Scientist: The target is an RNA polymerase sigma factor 54 DNA-binding domain-containing protein from Bacillales, possibly just one domain of it.

Target sequence: MNDQFSSALDASESSAASSTQVKSLLKDYVLNENKTKPLSDQKLADVIKKVHGISVSRRTIAKNREDLNIPSSSRRKEIGS

Starting nanobody, numbered sequentially along the chain: QVQLQESGGGLVQAGGSLRLSCKASGIDTENFMSTWYRQAPGKERELVALIMVGGLTQTVDSVKGRFTISRDNVQNTVYLEMNNLKPEDTAVYYCNAIDIHKLDTYWGQGTQVTVSS

In silico complex, binder last:
Amino acid sequence: MNDQFSSALDASESSAASSTQVKSLLKDYVLNENKTKPLSDQKLADVIKKVHGISVSRRTIAKNREDLNIPSSSRRKEIGS
Amino acid sequence: QVQLQESGGGLVQAGGSLRLSCKASGIDTENFMSTWYRQAPGKERELVALIMVGGLTQTVDSVKGRFTISRDNVQNTVYLEMNNLKPEDTAVYYCNAIDIHKLDTYWGQGTQVTVSS
Repeated sequence: MNDQFSSALDASESSAASSTQVKSLLKDYVLNENKTKPLSDQKLADVIKKVHGISVSRRTIAKNREDLNIPSSSRRKEIGS
Repeated sequence: QVQLQESGGGLVQAGGSLRLSCKASGIDTENFMSTWYRQAPGKERELVALIMVGGLTQTVDSVKGRFTISRDNVQNTVYLEMNNLKPEDTAVYYCNAIDIHKLDTYWGQGTQVTVSS
């Protein structure tokens, strides 16, 4: 009953960006990342703020990433390189 | 030393087309995310388009269908093809290259685009 409350608070603090907008950006960045150096949730938040001017927390990134069934960066990293 | 040099700006009538170029030296643009921003007088700089290392492109809604970003790795140059130009597209256009992991950024000096009615 507590994780959804925190996520709603994080979403309300973003620069009016919708969950749909953040999910679209996440898909694009993850799809086009270097698979041996995947982007962490904090790095994704930093890039989205720097490039798009959208302030989202790391927790908001993680929530939206999980909604899209995208694994964490450690789970996305390709092994053997 | 990293340099980005924009060219291709100028005066054009509404409905016309321009292609902006951003020639890079000191980096290989294929290893960077490249962006175009613009700034009209008295307004904040705004994102226009980007191209990711993997080649995926994005454009903002106000220019979607009219502007296309592309990269030529042989020429080490990023382009912004602008079609169906409108007076509200009048701005200084800046190219930018971003190392997405370090978040180090490099800026060009800008090129003026003026669209007359």

Colleague: All structures and binding outcomes here are computed predictions, not experimental measurements.

Scientist: The first round is L56N, in the binder's CDR2. What happens?

Colleague: It is predicted to impair binding. Leu56 rests against Asp28 and Asn32 on a target helix. The polar Asn56 keeps Asn32, adding a hydrogen bond through its backbone, but loses Asp28. The new bond apparently isn't enough, and the starting design remains the template.

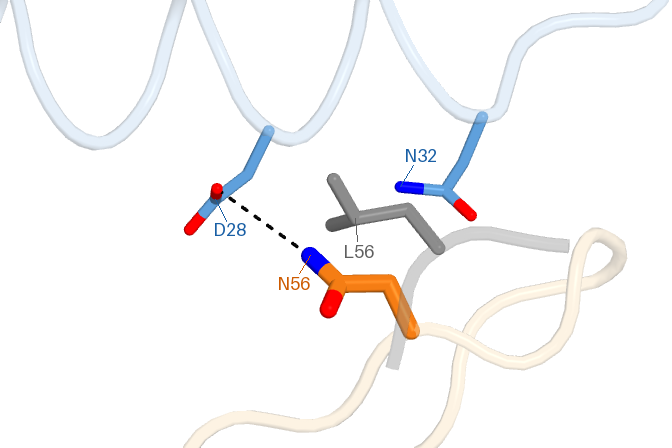
L56N beside target Asp28 and Asn32, with the old side chain gray, the new one orange and target residues blue. Dashes in these pictures mark polar contacts in a single prediction; the text follows the consensus of the predictions, so the two can differ.

Scientist: How about M33L+G54N+L56P+T105I?

Colleague: That is expected to hurt badly. In the template, Met33 lies against target Tyr29 and Val51, Gly54 grazes Asn32, and Thr105 meets Lys50. The variant has no reliable placement on the target. Losing a flexible glycine and adding a rigid proline could distort CDR2, but no substitution is isolated.

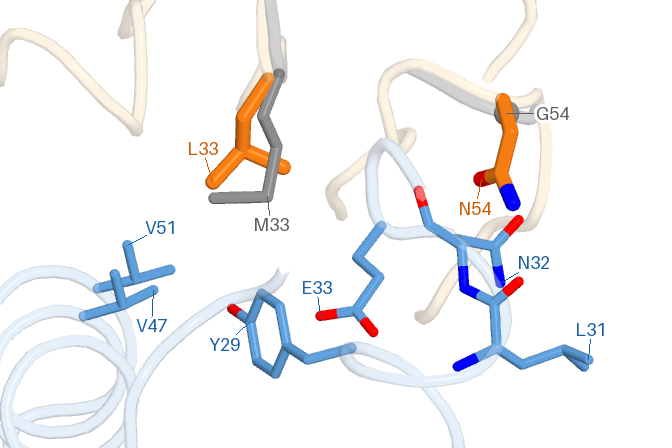
M33L and G54N overlaid on the template pose, near target Tyr29, Asn32 and Val51.

Scientist: And L56K+L103R, which adds two positive charges?

Colleague: I expect a much weaker binder, with no trustworthy pose. Leu103, in CDR3, normally covers Asp46, Val47 and Lys50 on another target helix. Arginine could pair with Asp46, but it may be repelled by Lys50 and suit Val47 poorly. Lys56 could also contribute.

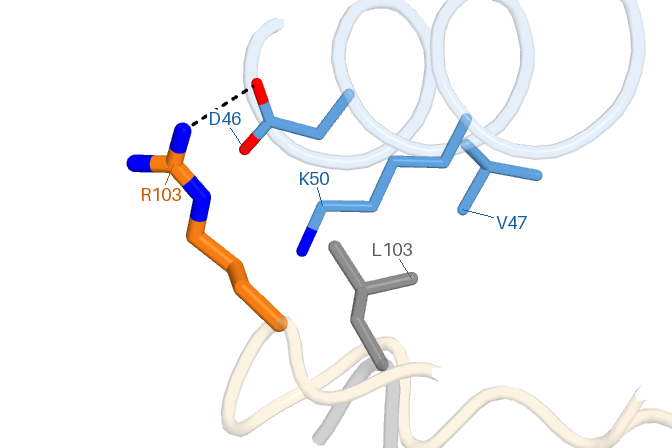
L103R with target Asp46, Val47 and Lys50.

Scientist: Next comes G54Y+L56Y+L103I.

Colleague: The trio is predicted to destabilize the complex. Tyr54 reaches target Asn32, Glu33 and Asn34, Tyr56 hydrogen-bonds to Asp28, and Ile103 keeps leucine's partners. These contacts look favorable, so they don't explain the loss.

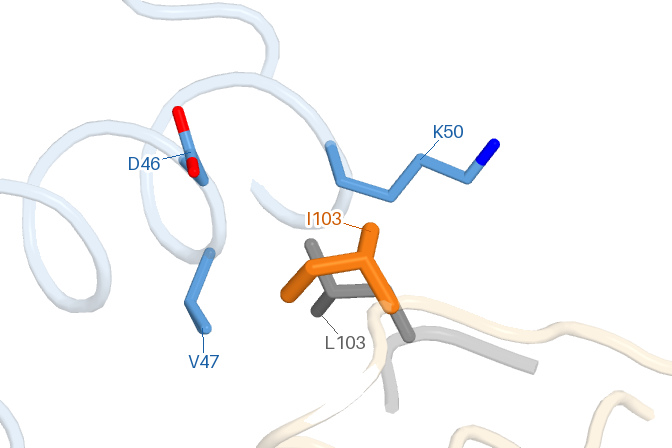
L103I against target Asp46, Val47 and Lys50.

Scientist: What does L56R+I100K do?

Colleague: It is predicted to impair binding severely. Ile100, in CDR3, sits among target Tyr29, Leu39 and Val47, a hydrophobic patch, and the variant finds no convincing pose. Burying a lysine's charge there is probably costly, although Arg56 may share the blame.

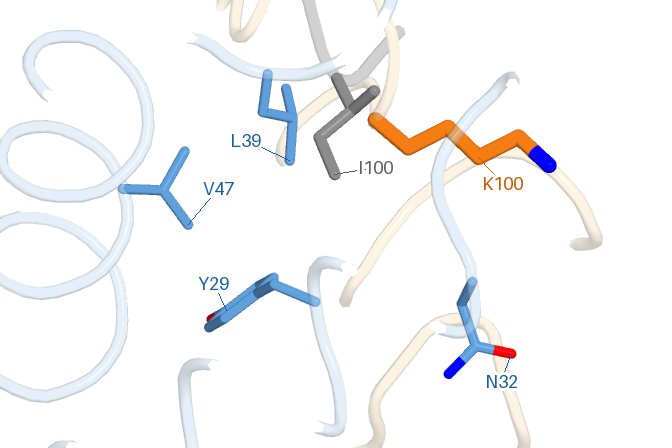
I100K near target Tyr29, Leu39 and Val47.

Scientist: Suppose the lysine comes with a different partner, as G54F+I100K.

Colleague: Again a far weaker binder is expected, and its placement is uncertain. Phe54 adds bulk beside target Asn32, where there was only glycine. Still, Lys100 is common to both rounds, which strengthens the suspicion that the patch rejects charge.

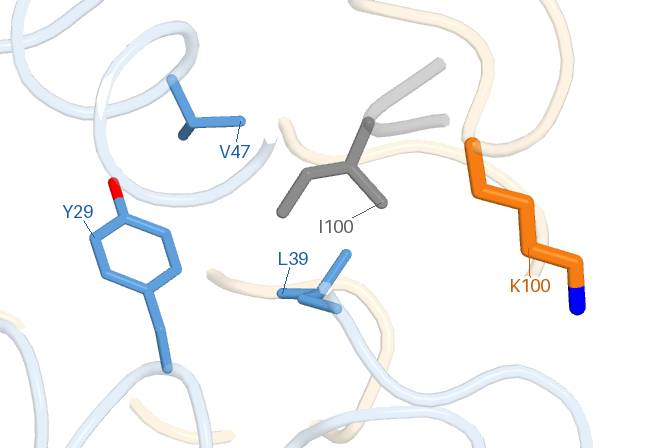
I100K superposed on the template pose, with target Tyr29, Leu39 and Val47.

Scientist: What about I98Q+I100L, both in CDR3?

Colleague: The pair is predicted to destabilize the complex greatly, leaving no dependable pose. Ile98 only brushes target Val51, but a polar glutamine may disturb the hydrophobic surroundings or the loop's support. Leucine at 100 is the milder change chemically, so I suspect Gln98.

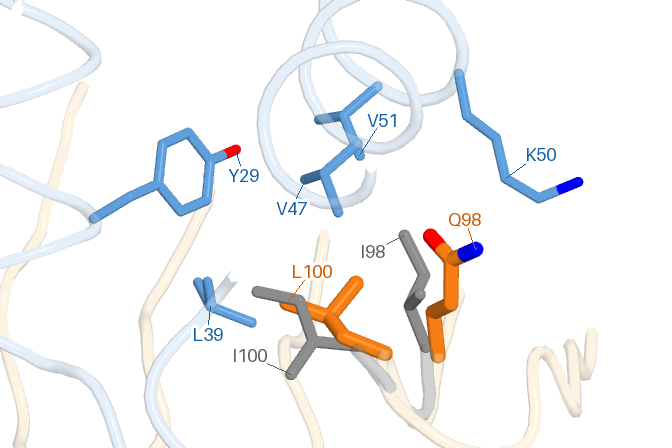
I98Q and I100L laid over the template pose, near target Tyr29, Leu39, Val47 and Val51.

Scientist: Now three aromatic rings, with L50H+I100W+H101Y.

Colleague: Predicted binding is essentially unchanged, so the template stays. In CDR2, His50 hydrogen-bonds to target Tyr29, which Leu50 hardly reached. Trp100 spreads to Glu33 and Asn34 and bonds to the Lys37 backbone, but leaves Val47. Tyr101 loses the bond His101 made to that backbone, and the binder's Leu103 lets go of Asp46 and Lys50. Gains and losses seem to cancel.

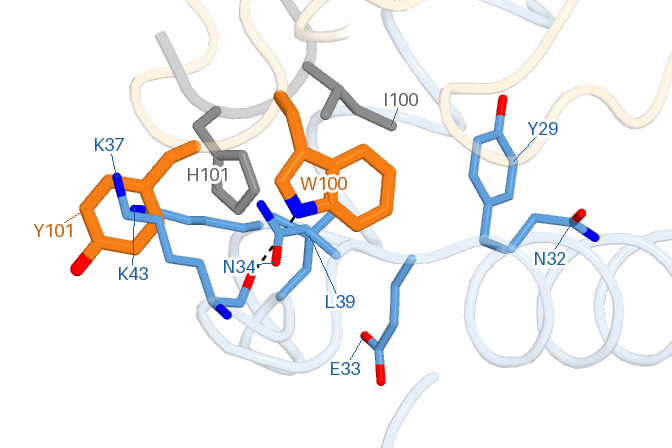
I100W and H101Y among target Tyr29, Glu33, Asn34, Lys37, Leu39 and Lys43.

Scientist: What about M33W alone, in CDR1?

Colleague: It is expected to hurt a great deal, and no clear pose emerges. Met33 fits against target Tyr29 and Val51. Tryptophan is hydrophobic too, but large and rigid, so I infer that the space is too small for it.

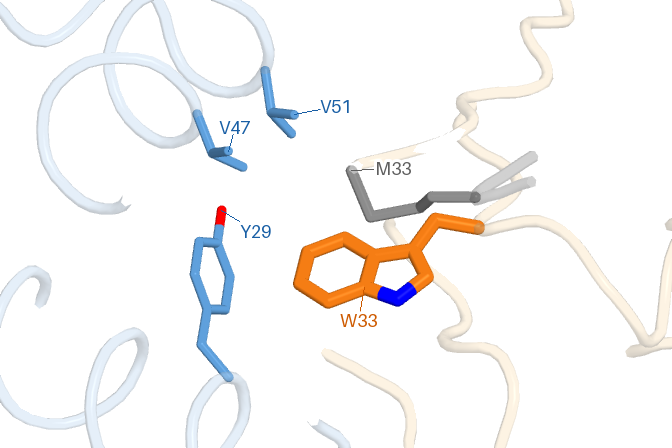
M33W beside target Tyr29, Val47 and Val51.

Scientist: How does L50F+G54Q+I100M fare?

Colleague: It is expected to be a weaker binder. Phe50 leans on target His52, Gln54 meets Asn32, and Met100 keeps all three of isoleucine's partners. However, the binder's His101 loses its hydrogen bond to the Lys37 backbone in a target loop, which may account for some of the decline.

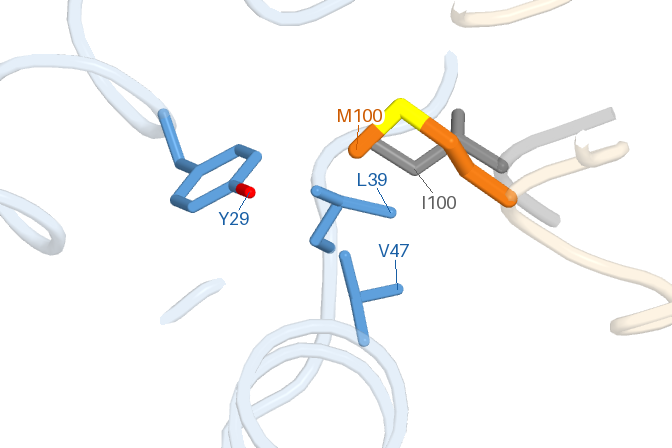
I100M against target Tyr29, Leu39 and Val47.

Scientist: And two leucines, M33L+I98L?

Colleague: Together they are predicted to improve binding, and this becomes the template. Leu33 keeps target Tyr29 and Val51, while Leu98 trades a faint touch on Val51 for packing along Lys50. A lysine's long hydrocarbon stem is a reasonable partner for leucine. The fit may be better overall, even though the binder's Leu47 loses Val51 and its Leu103 loses Val47.

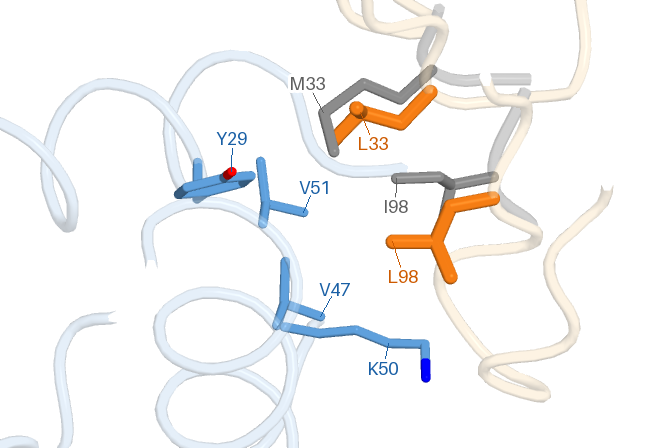
M33L and I98L with target Tyr29, Val47, Lys50 and Val51.

Scientist: On that template, what does G55P+L103R give?

Colleague: A much weaker binder is expected, without a credible pose. Gly55 skims target Asn32, and proline could strain the CDR2 turn. Leu103 now lies against Lys43 and Asp46, so arginine would again have a positive neighbor. Either could be responsible.

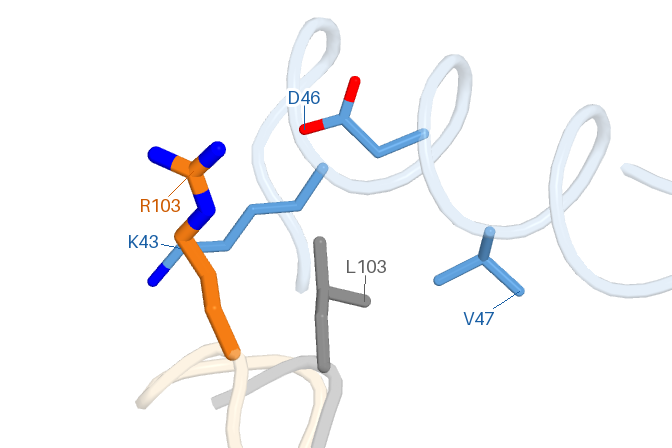
L103R near target Lys43, Asp46 and Val47.

Scientist: Then L56F+L98I+L103E+T105I, with a negative charge at 103.

Colleague: This set is predicted to impair binding sharply, and its position on the target is unresolved. It reverses the change that brought Leu98 onto target Lys50, alters Thr105 beside that lysine, and puts a ring near Asp28. Glu103 might attract Lys43 but repel Asp46. The four effects can't be separated.

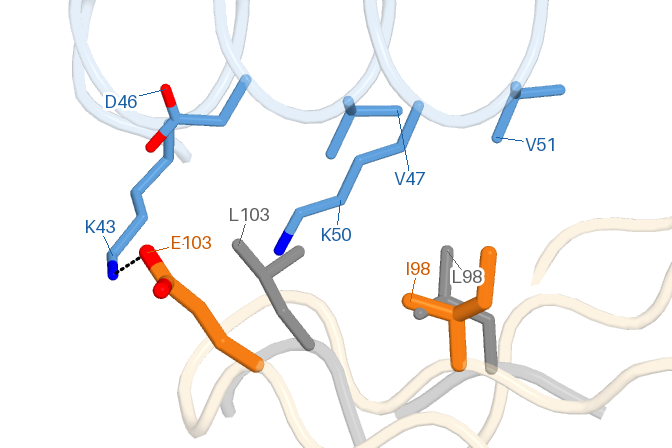
L103E and L98I near target Lys43, Asp46, Lys50 and Val51.

Scientist: What is the prediction for M52S+I100Y+H101Y?

Colleague: They are expected to hurt substantially. Met52, in CDR2, spans target Asp28, Tyr29 and Asn32, whereas the small Ser52 offers only a hydrogen bond to Asp28. Tyr100 loses Val47, while Tyr101 adds Leu39 and a bond to the Asn34 backbone. The extra hydrogen bonds seemingly can't replace the lost packing.

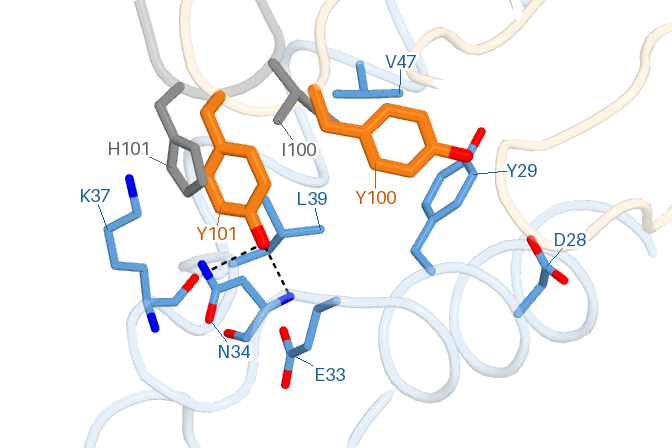
I100Y and H101Y around target Tyr29, Asn34, Lys37, Leu39 and Val47.

Scientist: How about L33A+L98Q?

Colleague: That is predicted to destabilize the complex severely, and the pose becomes unreliable. Alanine is probably too short to fill the space by target Tyr29 and Val51, and glutamine puts a polar group where leucine lay along Lys50. Both variants with Gln98 fare poorly, though neither isolates it.

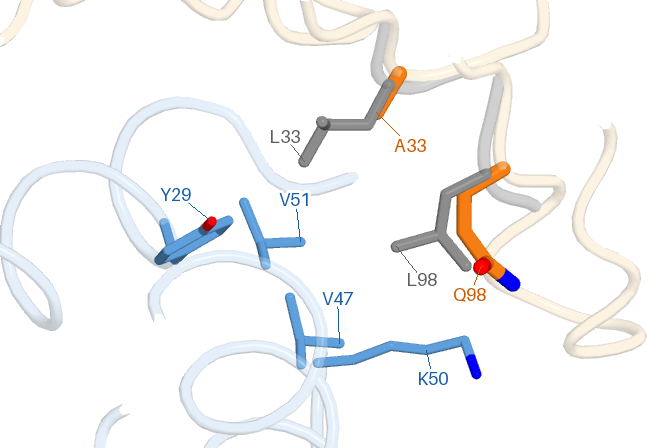
L33A and L98Q overlaid on the template pose, with target Tyr29, Val47, Lys50 and Val51.

Scientist: Next is M52H+V53L+Q58G+I100L.

Colleague: This is expected to be a stronger binder, and it takes over as the template. The pose shifts. His52 retains target Asp28, Tyr29 and Asn32, and Leu53 lightly touches Asn32 and Asn34. Gly58 gives up glutamine's hydrogen bond to Asp28 and just grazes Phe5. Leu100 holds Leu39 and Val47 but leaves Tyr29, and the binder's His101 gains Leu39.

Trimming position 58 may let the nanobody settle differently, but the credit belongs to the group. Leu100 is tolerated here, which points further toward Gln98 in the earlier I98Q+I100L.

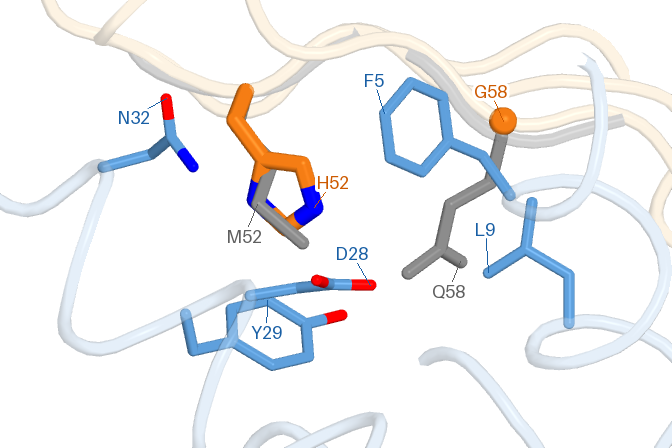
M52H and Q58G near target Phe5, Asp28, Tyr29 and Asn32, with the old binder laid onto the new pose.

Scientist: What follows from D28L+N31D+L56G in the binder?

Colleague: They are predicted to stabilize the complex and are carried forward. Binder positions 28 and 31, in CDR1, make no lasting target contact before or after. Gly56 replaces leucine's packing on target Asp28 and Asn32 with a backbone hydrogen bond to Asn32. Asn56 made that bond too and fared worse, so the bond alone doesn't explain the gain. Glycine's flexibility may suit the shifted pose, or CDR1 may act indirectly.

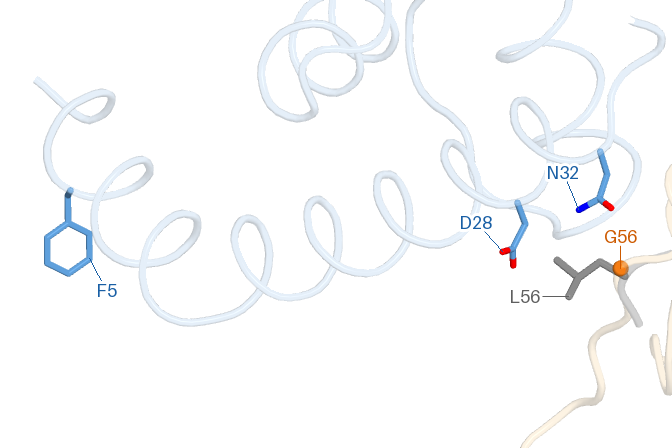
L56G with target Phe5, Asp28 and Asn32.

Scientist: And T105D, in CDR3?

Colleague: It is expected to help, and it joins the template. Thr105 simply rests against target Lys50. Asp105 keeps that contact and adds a salt bridge. Since this substitution comes alone, the gain is its own, most likely through charge pairing.

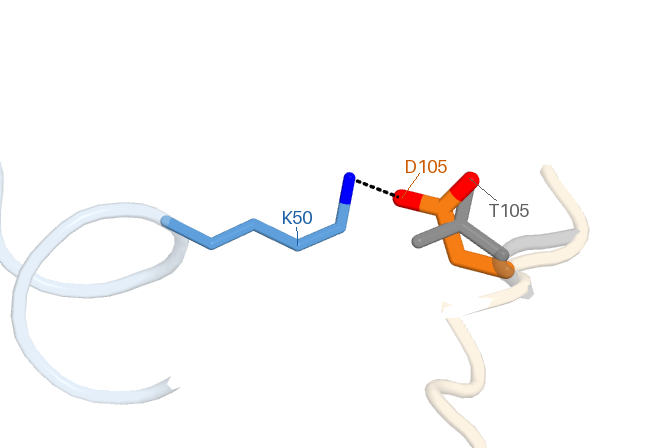
T105D beside target Lys50.

Scientist: Which design is best overall?

Colleague: This last one, which is predicted to bind far better than the start and has a confidently modelled interface. It accumulates M33L+I98L, M52H+V53L+Q58G+I100L, D28L+N31D+L56G and T105D.

Final sequence: QVQLQESGGGLVQAGGSLRLSCKASGILTEDFLSTWYRQAPGKERELVALIHLGGGTGTVDSVKGRFTISRDNVQNTVYLEMNNLKPEDTAVYYCNALDLHKLDDYWGQGTQVTVSS

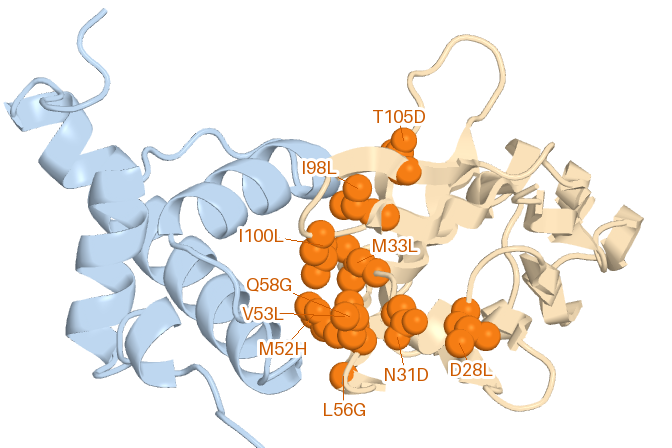
The whole final complex, with the target pale blue, the binder pale orange and side chains that differ from the start as orange spheres.

Scientist: So what does this target want from a binder?

Colleague: The predictions favor medium-sized hydrophobic side chains at the center: binder Leu33 on target Tyr29 and Val51, framework Leu47 on Val51, and Leu100 on Leu39 and Val47. Target Lys50 suits a double approach, with Leu98 along its stem and Asp105 pairing with its charge. Binder His101 holds the Lys37 backbone and Lys43, while Leu103 covers Asp46.

In CDR2, they favor a side chain at 52 large enough to span target Asp28, Tyr29 and Asn32, with glycines at 54 and 56 whose backbones bond to Asn32.

The clearest thing to avoid is tryptophan at binder position 33. On weaker evidence, from combined substitutions, the predictions also disfavor very small residues at 33 or 52, glutamine at 98, lysine at 100, charge at 103, and proline at 55 or 56.